The binder covers a patch of a NIPSNAP protein from Actinomycetes where helices and a loop meet the strands of a sheet. Arginines, a lysine and a glutamate lie among its nonpolar side chains. Every structure and outcome here is a computed forecast of binding, and none comes from an experiment.

The target, possibly one domain of the protein: MDIYELRTYTMASREDLDFYKDVIYPRHLTSFKEFDIHPHGFWTSPQDEEPRLYVLVSAPEGSDLAELGERYMNSPGFRSDVEGFDVSKIRRVDTLTLNPTASSPLQ

The starting design, an 82-residue minibinder that meets the target mainly through helix 2: MTLREKMEMLFERYDELSDRINKNKNVSKEDMKEFKDVSLEVSIIGLRYLFNPGSKKLLKAYISGLKIVIKLAEKILAKVEN

Folding the sequences together gives this model.
Amino acid sequence: MDIYELRTYTMASREDLDFYKDVIYPRHLTSFKEFDIHPHGFWTSPQDEEPRLYVLVSAPEGSDLAELGERYMNSPGFRSDVEGFDVSKIRRVDTLTLNPTASSPLQ
Amino acid sequence: MTLREKMEMLFERYDELSDRINKNKNVSKEDMKEFKDVSLEVSIIGLRYLFNPGSKKLLKAYISGLKIVIKLAEKILAKVEN
């Protein structure tokens, strides 16, 4: 079974969220493959007061998610993905490590 | 590339860009692009810190990077205003 990470990005503005979710984050779909990072969903919530993007990714069993994230963010693919975006507009990142339960459709 | 190697590269880029800005009457489009690229690299270090906020090394690197960006911005502003 894989190890999962729920990421919650809080953006500086609604405009920054829209650009991040519609332009920048889709670029990660290709660069993730080099690192065995598997995206499962990208969401916003109509209940949020702050502009947030929710992302669920996974990596193979035994992966060190923190180490993997460091290598990924330090990669040429990631650098290319964020071209044209002010990364400082990401004001907060919250992460939660998740393990699938036996009945989970995601394993 | 290690964080130390990344910061060494950023300081070298700062020195080279600062020298070009000092020597030339105007800030070129190429120099503006380099300033934006350096600023982006520093912002990525900030993002790495947000994913690992317990890292004193990442925080110190981010602070050093911000100082570089501020110094470059001040030099550019001085050229534009004159």
């Amino acid at each position: 079974m894989d190890i999962y990470e729920l990421r919650t990005y809080t953006m500086a503005s609604r405009e920054d969220l829209d650009f991040y979710k519609d332009v920048i984050y889709p670029r990660h779909l290709t660069s993730f493959k080099e690192f065995d990072i598997h995206p499962h969903g990208f969401w916003t919530s109509p209940q949020d007061e702050e502009p947030r993007l929710y992302v669920l990714v996974s990596a193979p069993e035994g992966s060190d998610l923190a180490e993997l994230g460091e290598r990924y963010m330090n990669s040429p693919g990631f650098r290319s993905d964020v071209e044209g975006f002010d990364v400082s507009k990401i004001r907060r990142v919250d992460t939660l490590t998740l393990n699938p339960t036996a009945s989970s459709p995601l394993q | 590339m290690t964080l130390r190697e990344k910061m060494e590269m950023l300081f070298e880029r700062y020195d080279e860009l600062s020298d070009r800005i000092n020597k030339n009457k105007n800030v070129s489009k190429e120099d503006m692009k380099e300033f934006k690229d350096v600023s982006l690299e520093v912002s990525i270090i900030g993002l790495r810190y947000l994913f690992n906020p317990g890292s004193k090394k990442l925080l110190k690197a981010y602070i050093s990077g911000l100082k570089i960006v501020i110094k470059l911005a001040e030099k550019i502003l001085a050229k534009v205003e004159n």

Each step changes the binder and is compared with the best design so far. Changes are carried forward only where stated.

What does Ser43Gln + Leu47Lys do in helix 2?

Prediction: The design ranks far lower. Ser43 lay against target Val87, and Leu47 against target Met73, Val87 and Ile90, but the variant has no reliable placement. Burying lysine's charge there is probably costly, though the longer glutamine may share the blame.

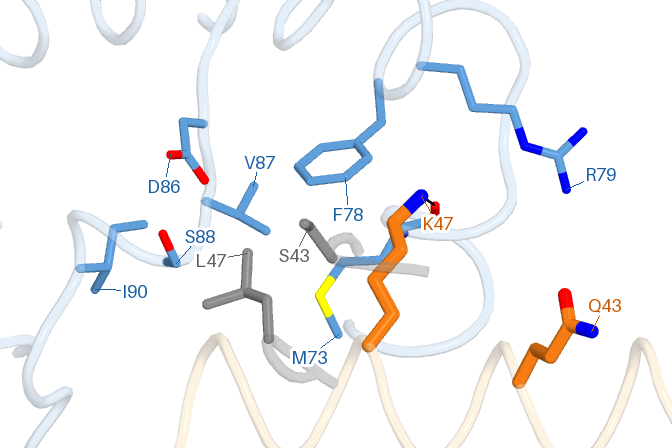
Ser43Gln + Leu47Lys near target Met73, Val87 and Ile90, with old side chains gray, new ones orange and target residues blue. These views use one predicted model apiece and draw its polar contacts as dashes; the text counts only contacts that most of the models share.

How does Phe51Trp fare, further along helix 2?

Prediction: It ranks far lower. Tryptophan touches the same target residues as phenylalanine: Arg7, Tyr9, Met73, Val93 and Thr95. However, binder Arg48 stops packing against target Glu70, and binder Leu50 leaves target Ile90, suggesting that the larger ring displaces its neighbors.

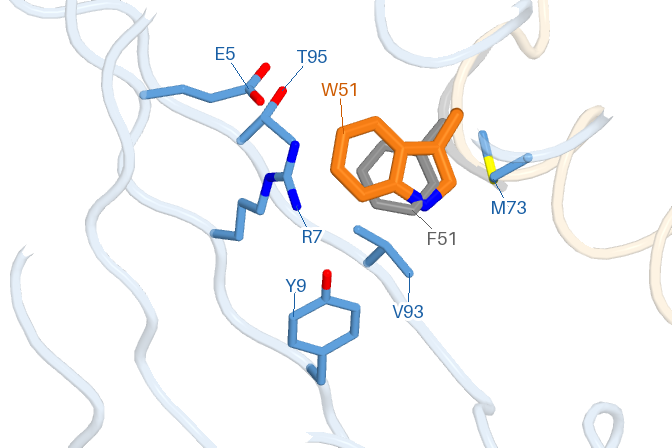
Phe51Trp with target Arg7, Tyr9, Met73, Val93 and Thr95.

What follows from Glu30Lys, a charge reversal in helix 2?

Prediction: The ranking holds about level. Neither side chain makes lasting contact with the target, which probably explains the indifference to charge.

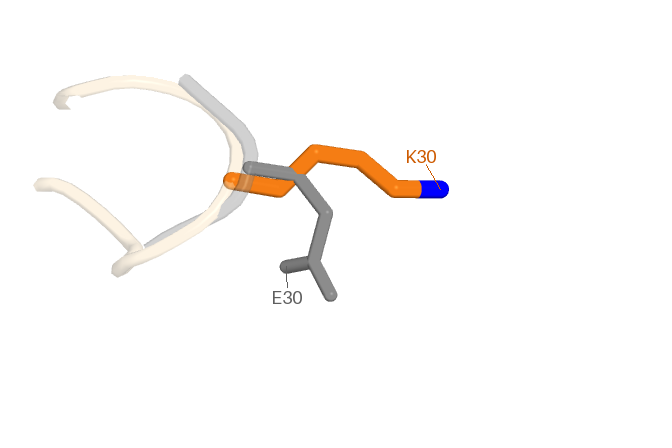
Glu30Lys, with no target residue close enough to draw.

What about Leu58Asn in helix 3?

Prediction: This ranks far lower. Leucine only grazed target Glu70, yet the variant finds no dependable binding position. So faint a contact explains little; leucine may instead help hold the binder's own helices together.

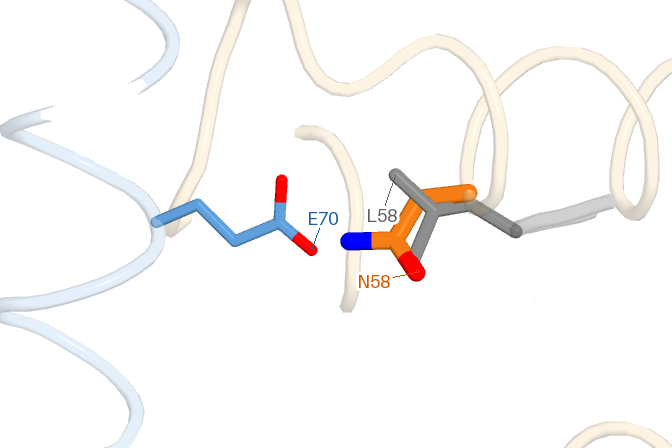
Leu58Asn beside target Glu70.

How does Met1Asn affect the design, at the start of the chain?

Prediction: The result ranks lower. Met1 made a backbone hydrogen bond to target Asn74, which asparagine merely brushes. Losing that bond may contribute.

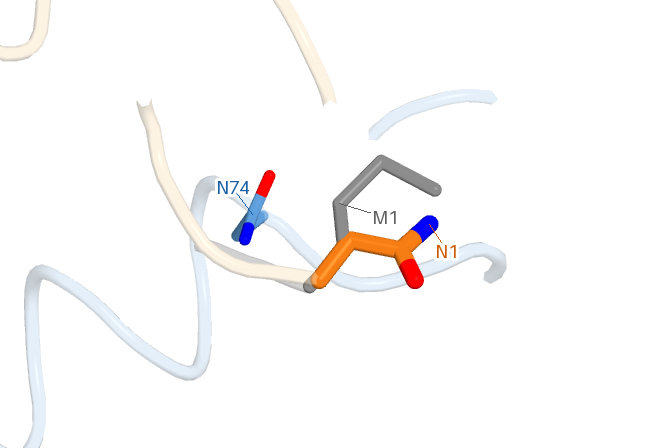
Met1Asn beside target Asn74.

Where does Leu40Met + Leu58Gln, in helices 2 and 3, land?

Prediction: Far lower in the ranking. Leu40 rested on target Arg79, Val82 and Val87, and Leu58 skimmed target Glu70; now the complex is uncertain. A polar residue at 58 is again suspect, but its effect cannot be separated from methionine's.

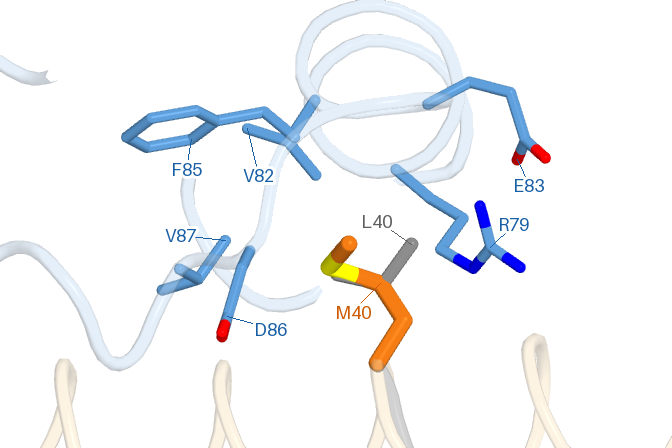
Leu40Met, laid onto the earlier design's pose, near target Arg79, Val82 and Val87.

What happens with Phe51Leu?

Prediction: The variant ranks far lower. Leucine keeps target Met73 and Val93 but loses Arg7, Tyr9 and Thr95. Nonpolar character alone seems insufficient without the ring's reach across the sheet.

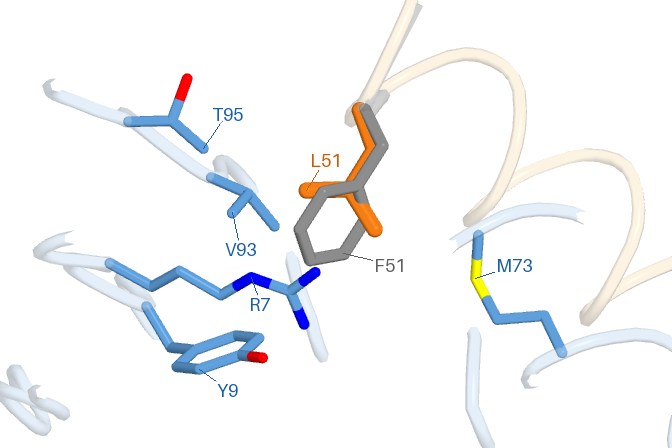
Phe51Leu with target Arg7, Tyr9, Met73, Val93 and Thr95.

What comes of Met1Thr?

Prediction: It ranks far lower. The backbone hydrogen bond to target Asn74 survives, so that bond alone cannot explain the preference for methionine. Binder Arg48 loses its packing against target Glu70, but the size of the drop remains unexplained.

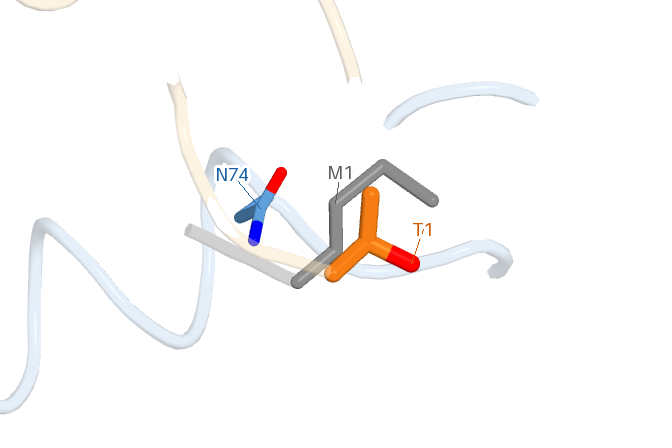
Met1Thr beside target Asn74.

How does Met1Phe + Leu47Phe compare?

Prediction: The pair ranks far lower. Met1 bonded to target Asn74 and Leu47 sat among nonpolar target residues, whereas the variant cannot be placed with confidence. Since other replacements of Met1 also hurt, this does not rule out a ring at 47.

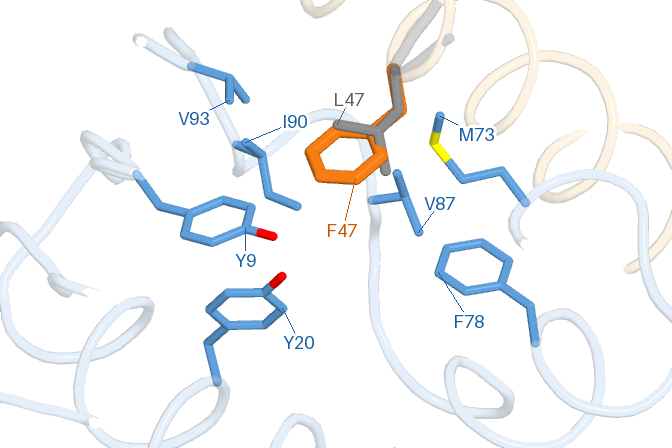
Leu47Phe, laid onto the earlier design's pose, near target Met73, Phe78, Val87 and Ile90.

What does Leu47Tyr do?

Prediction: It ranks higher and is carried forward. Tyrosine keeps target Val87 and Ile90, trades Met73 for Phe78, Val82 and Phe85, and hydrogen-bonds to target Tyr20. Its ring plausibly fills the nonpolar hollow while its hydroxyl finds a partner. Binder Asp37 also no longer sits close to the like charge of target Glu83.

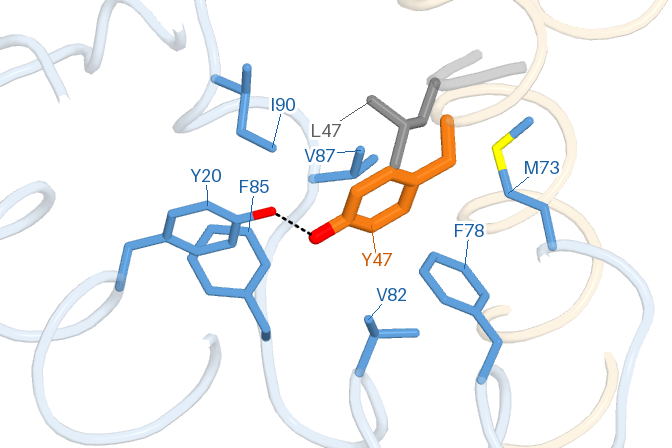
Leu47Tyr with target Tyr20, Phe78, Val82, Phe85, Val87 and Ile90.

What is the effect of Leu50Asp in helix 2?

Prediction: The design ranks far lower. Leucine covered target Ile90 and Val93, and with aspartate no convincing complex emerges. A short, charged side chain is probably a poor match for those hydrocarbon surfaces.

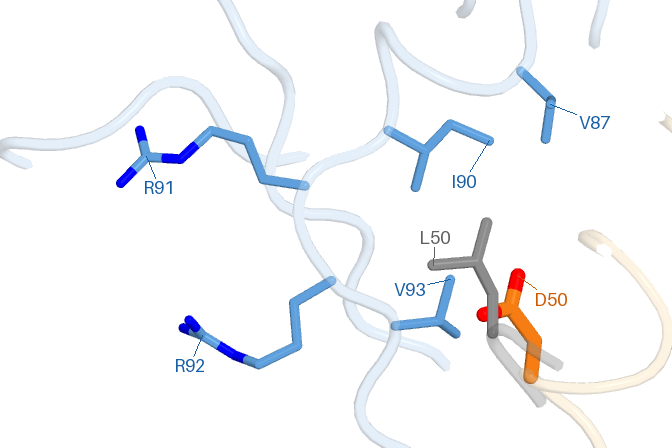
Leu50Asp, laid onto the earlier design's pose, near target Ile90 and Val93.

Where does Phe51His place?

Prediction: It ranks lower. Histidine hydrogen-bonds to target Tyr9 and retains Met73 and Val93, but gives up Arg7 and Thr95. Binder Tyr47 also loses its bond to target Tyr20. The new polar contact apparently cannot replace phenylalanine's broad packing.

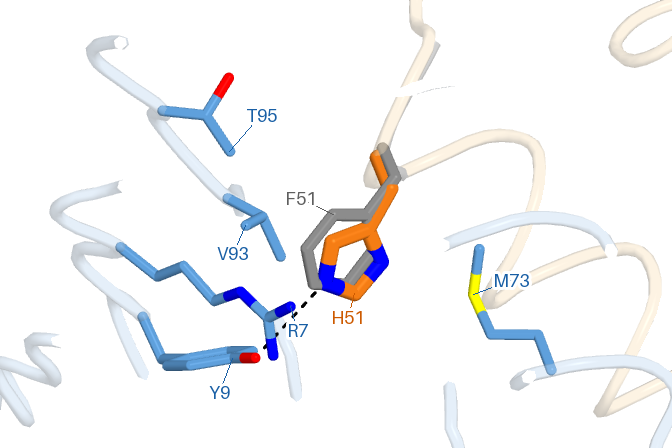
Phe51His with target Arg7, Tyr9, Met73, Val93 and Thr95.

And Glu16Ser, in helix 1?

Prediction: The rank is essentially unchanged. Neither residue steadily touches the target, so the lost charge probably matters little.

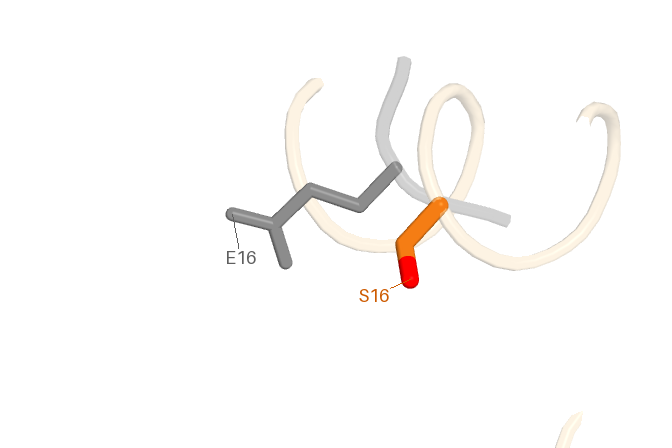
Glu16Ser, with no target residue close enough to draw.

How does Leu50Val perform?

Prediction: This one ranks lower. Valine holds target Val93 but not Ile90, and binder Ser43 comes away from target Val87. Though nonpolar, valine seems too short, and it is generally less suited to helices than leucine.

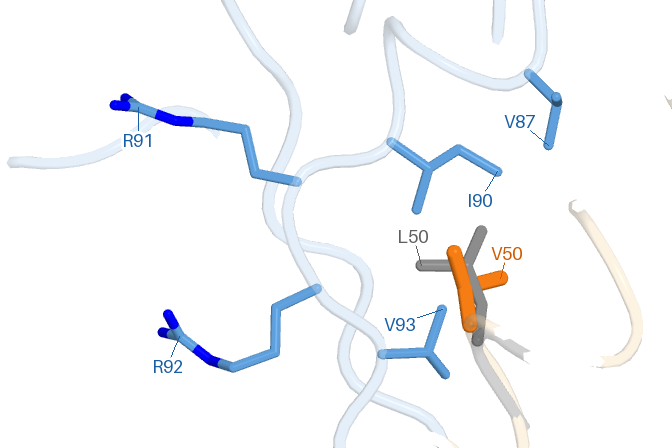
Leu50Val with target Val87, Ile90 and Val93.

What results from Leu40Lys?

Prediction: The variant ranks far lower. In the best design so far, Leu40 nestles against target Arg79, Val82 and Glu83; with lysine, the binder's position becomes uncertain. A positive charge beside that arginine and valine may cost more than the glutamate can repay.

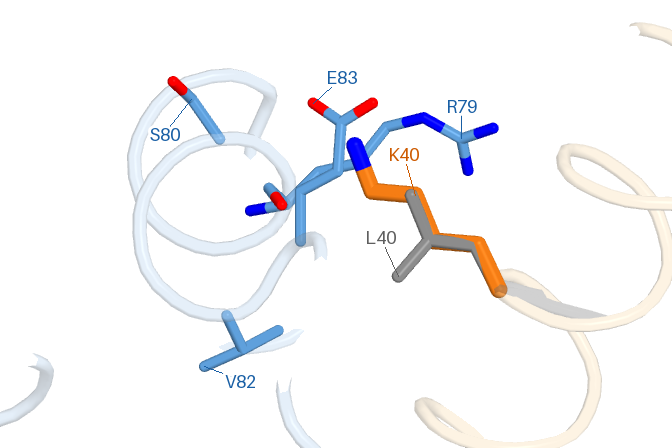
Leu40Lys, laid onto the earlier design's pose, near target Arg79, Val82 and Glu83.

What does Ile45Val + Lys67Glu, in helices 2 and 3, bring about?

Prediction: The pair ranks higher and is carried forward. Neither position steadily touches the target, before or after. Elsewhere, binder Phe11 gains target Ser88 and Arg91, and binder Asp15 forms a salt bridge with target Lys89, while binder Asp37 and Leu40 let go of target Arg79. The binder may settle differently, bringing helix 1 into play, but neither change can be credited alone.

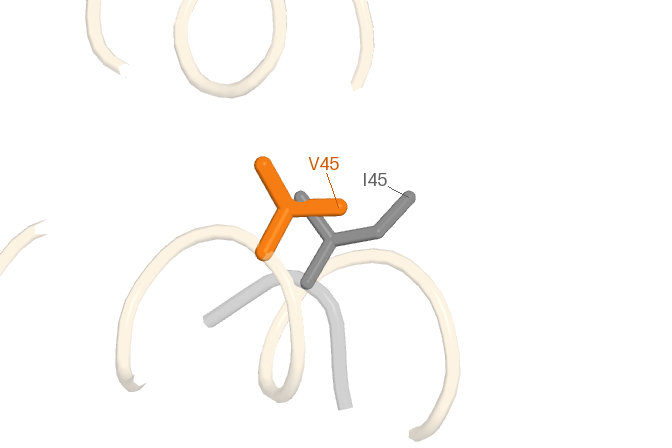
Ile45Val, with no target residue close enough to draw.

How does Phe11Glu + Leu50Lys, in helices 1 and 2, turn out?

Prediction: It ranks far lower. Glu11 swaps packing on target Ser88 and Arg91 for a salt bridge to Arg91. Lys50 still lies on target Arg91 and Val93 and hydrogen-bonds to the Ile90 backbone, but loses leucine's packing on Ile90 and Arg92. The added polar bonds apparently fail to offset the lost nonpolar contact, though either change could be responsible.

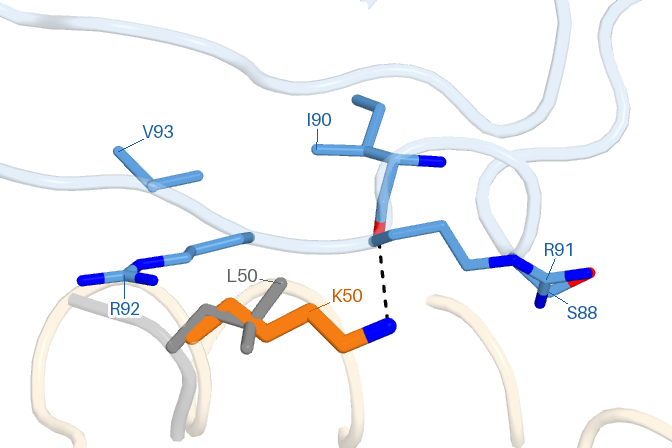
Leu50Lys with target Ile90, Arg91, Arg92 and Val93.

What happens with Tyr47Leu, which restores the original residue?

Prediction: The design ranks higher, and the change is carried forward. In the best design so far, tyrosine packs against target Tyr9, Met73, Phe78, Val87 and Ile90, without its earlier bond to Tyr20. Leucine keeps all five except Tyr9. The contacts do not explain the gain, but the better residue here seems to depend on the rest of the binder.

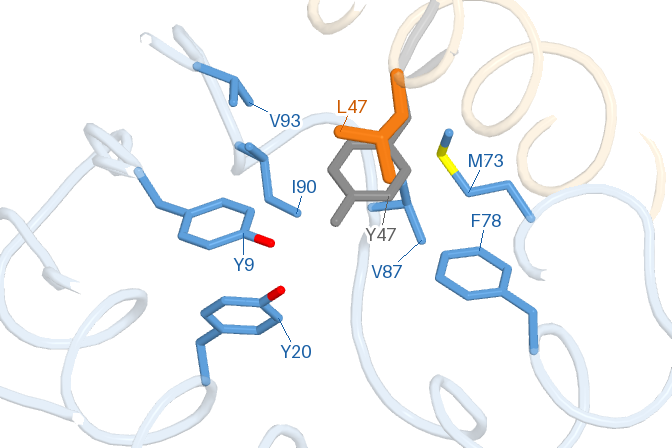
Tyr47Leu with target Tyr9, Met73, Phe78, Val87 and Ile90.

What about Ile44Trp in helix 2?

Prediction: It ranks far lower. Tryptophan adds target Val82 and Val87 to isoleucine's partners, Phe78 and Arg79. Meanwhile, binder Ser43 loses target Val87 and binder Arg48 stops packing against target Glu70, so the bulky ring may prop the helix out of place.

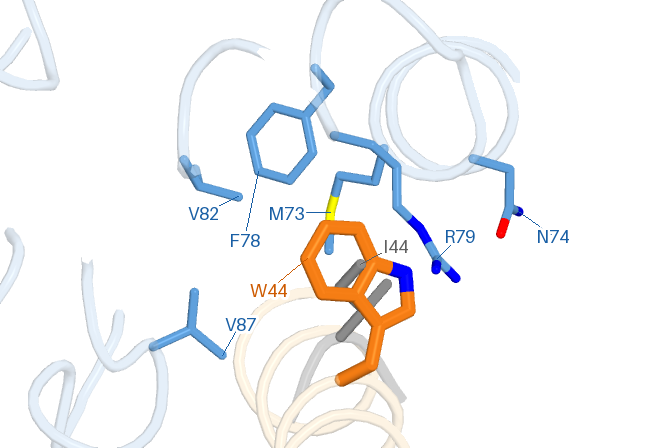
Ile44Trp with target Phe78, Arg79, Val82 and Val87.

The best design overall is the one left by Tyr47Leu. It differs from the start only by Ile45Val + Lys67Glu, yet ranks far higher and has a confidently predicted interface.

Its sequence: MTLREKMEMLFERYDELSDRINKNKNVSKEDMKEFKDVSLEVSIVGLRYLFNPGSKKLLKAYISGLEIVIKLAEKILAKVEN

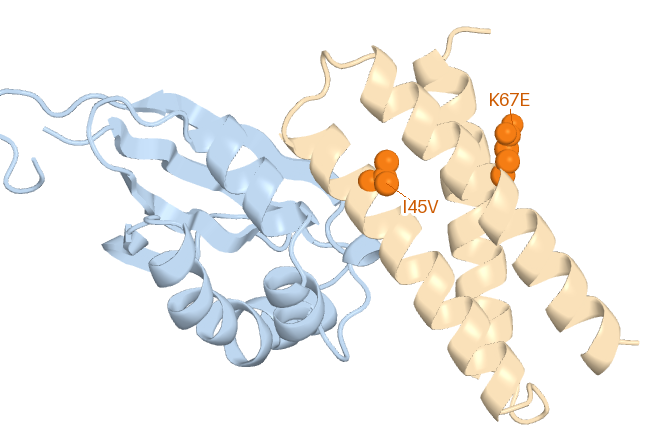
The final complex, with the target pale blue, the binder pale orange and the side chains that differ from the start as orange spheres.

For this target, the predictions favor a closely fitted nonpolar face on binder helix 2. That means isoleucine at 44 against target Phe78 and Arg79, leucine at 47 among target Met73, Phe78, Val87 and Ile90, leucine at 50 over target Ile90 and Val93, and phenylalanine at 51 across the sheet. Tyrosine suits 47 in one setting, but leucine does better alongside Val45 and Glu67.

Around this core, the favored design pairs binder Glu41 with target Arg79, binder Arg48 with target Glu70, and binder Asp15 with target Lys89 and Arg91, while binder Phe11 and Ser43 add packing near target Ser88. The predictions also favor keeping binder Met1, Leu40 and Leu58, although none is a steady contact in the final model. They argue against charges at 40 and 50, tryptophan at 44 and 51, smaller side chains at 50 and 51, and trading snug nonpolar packing for extra polar bonds.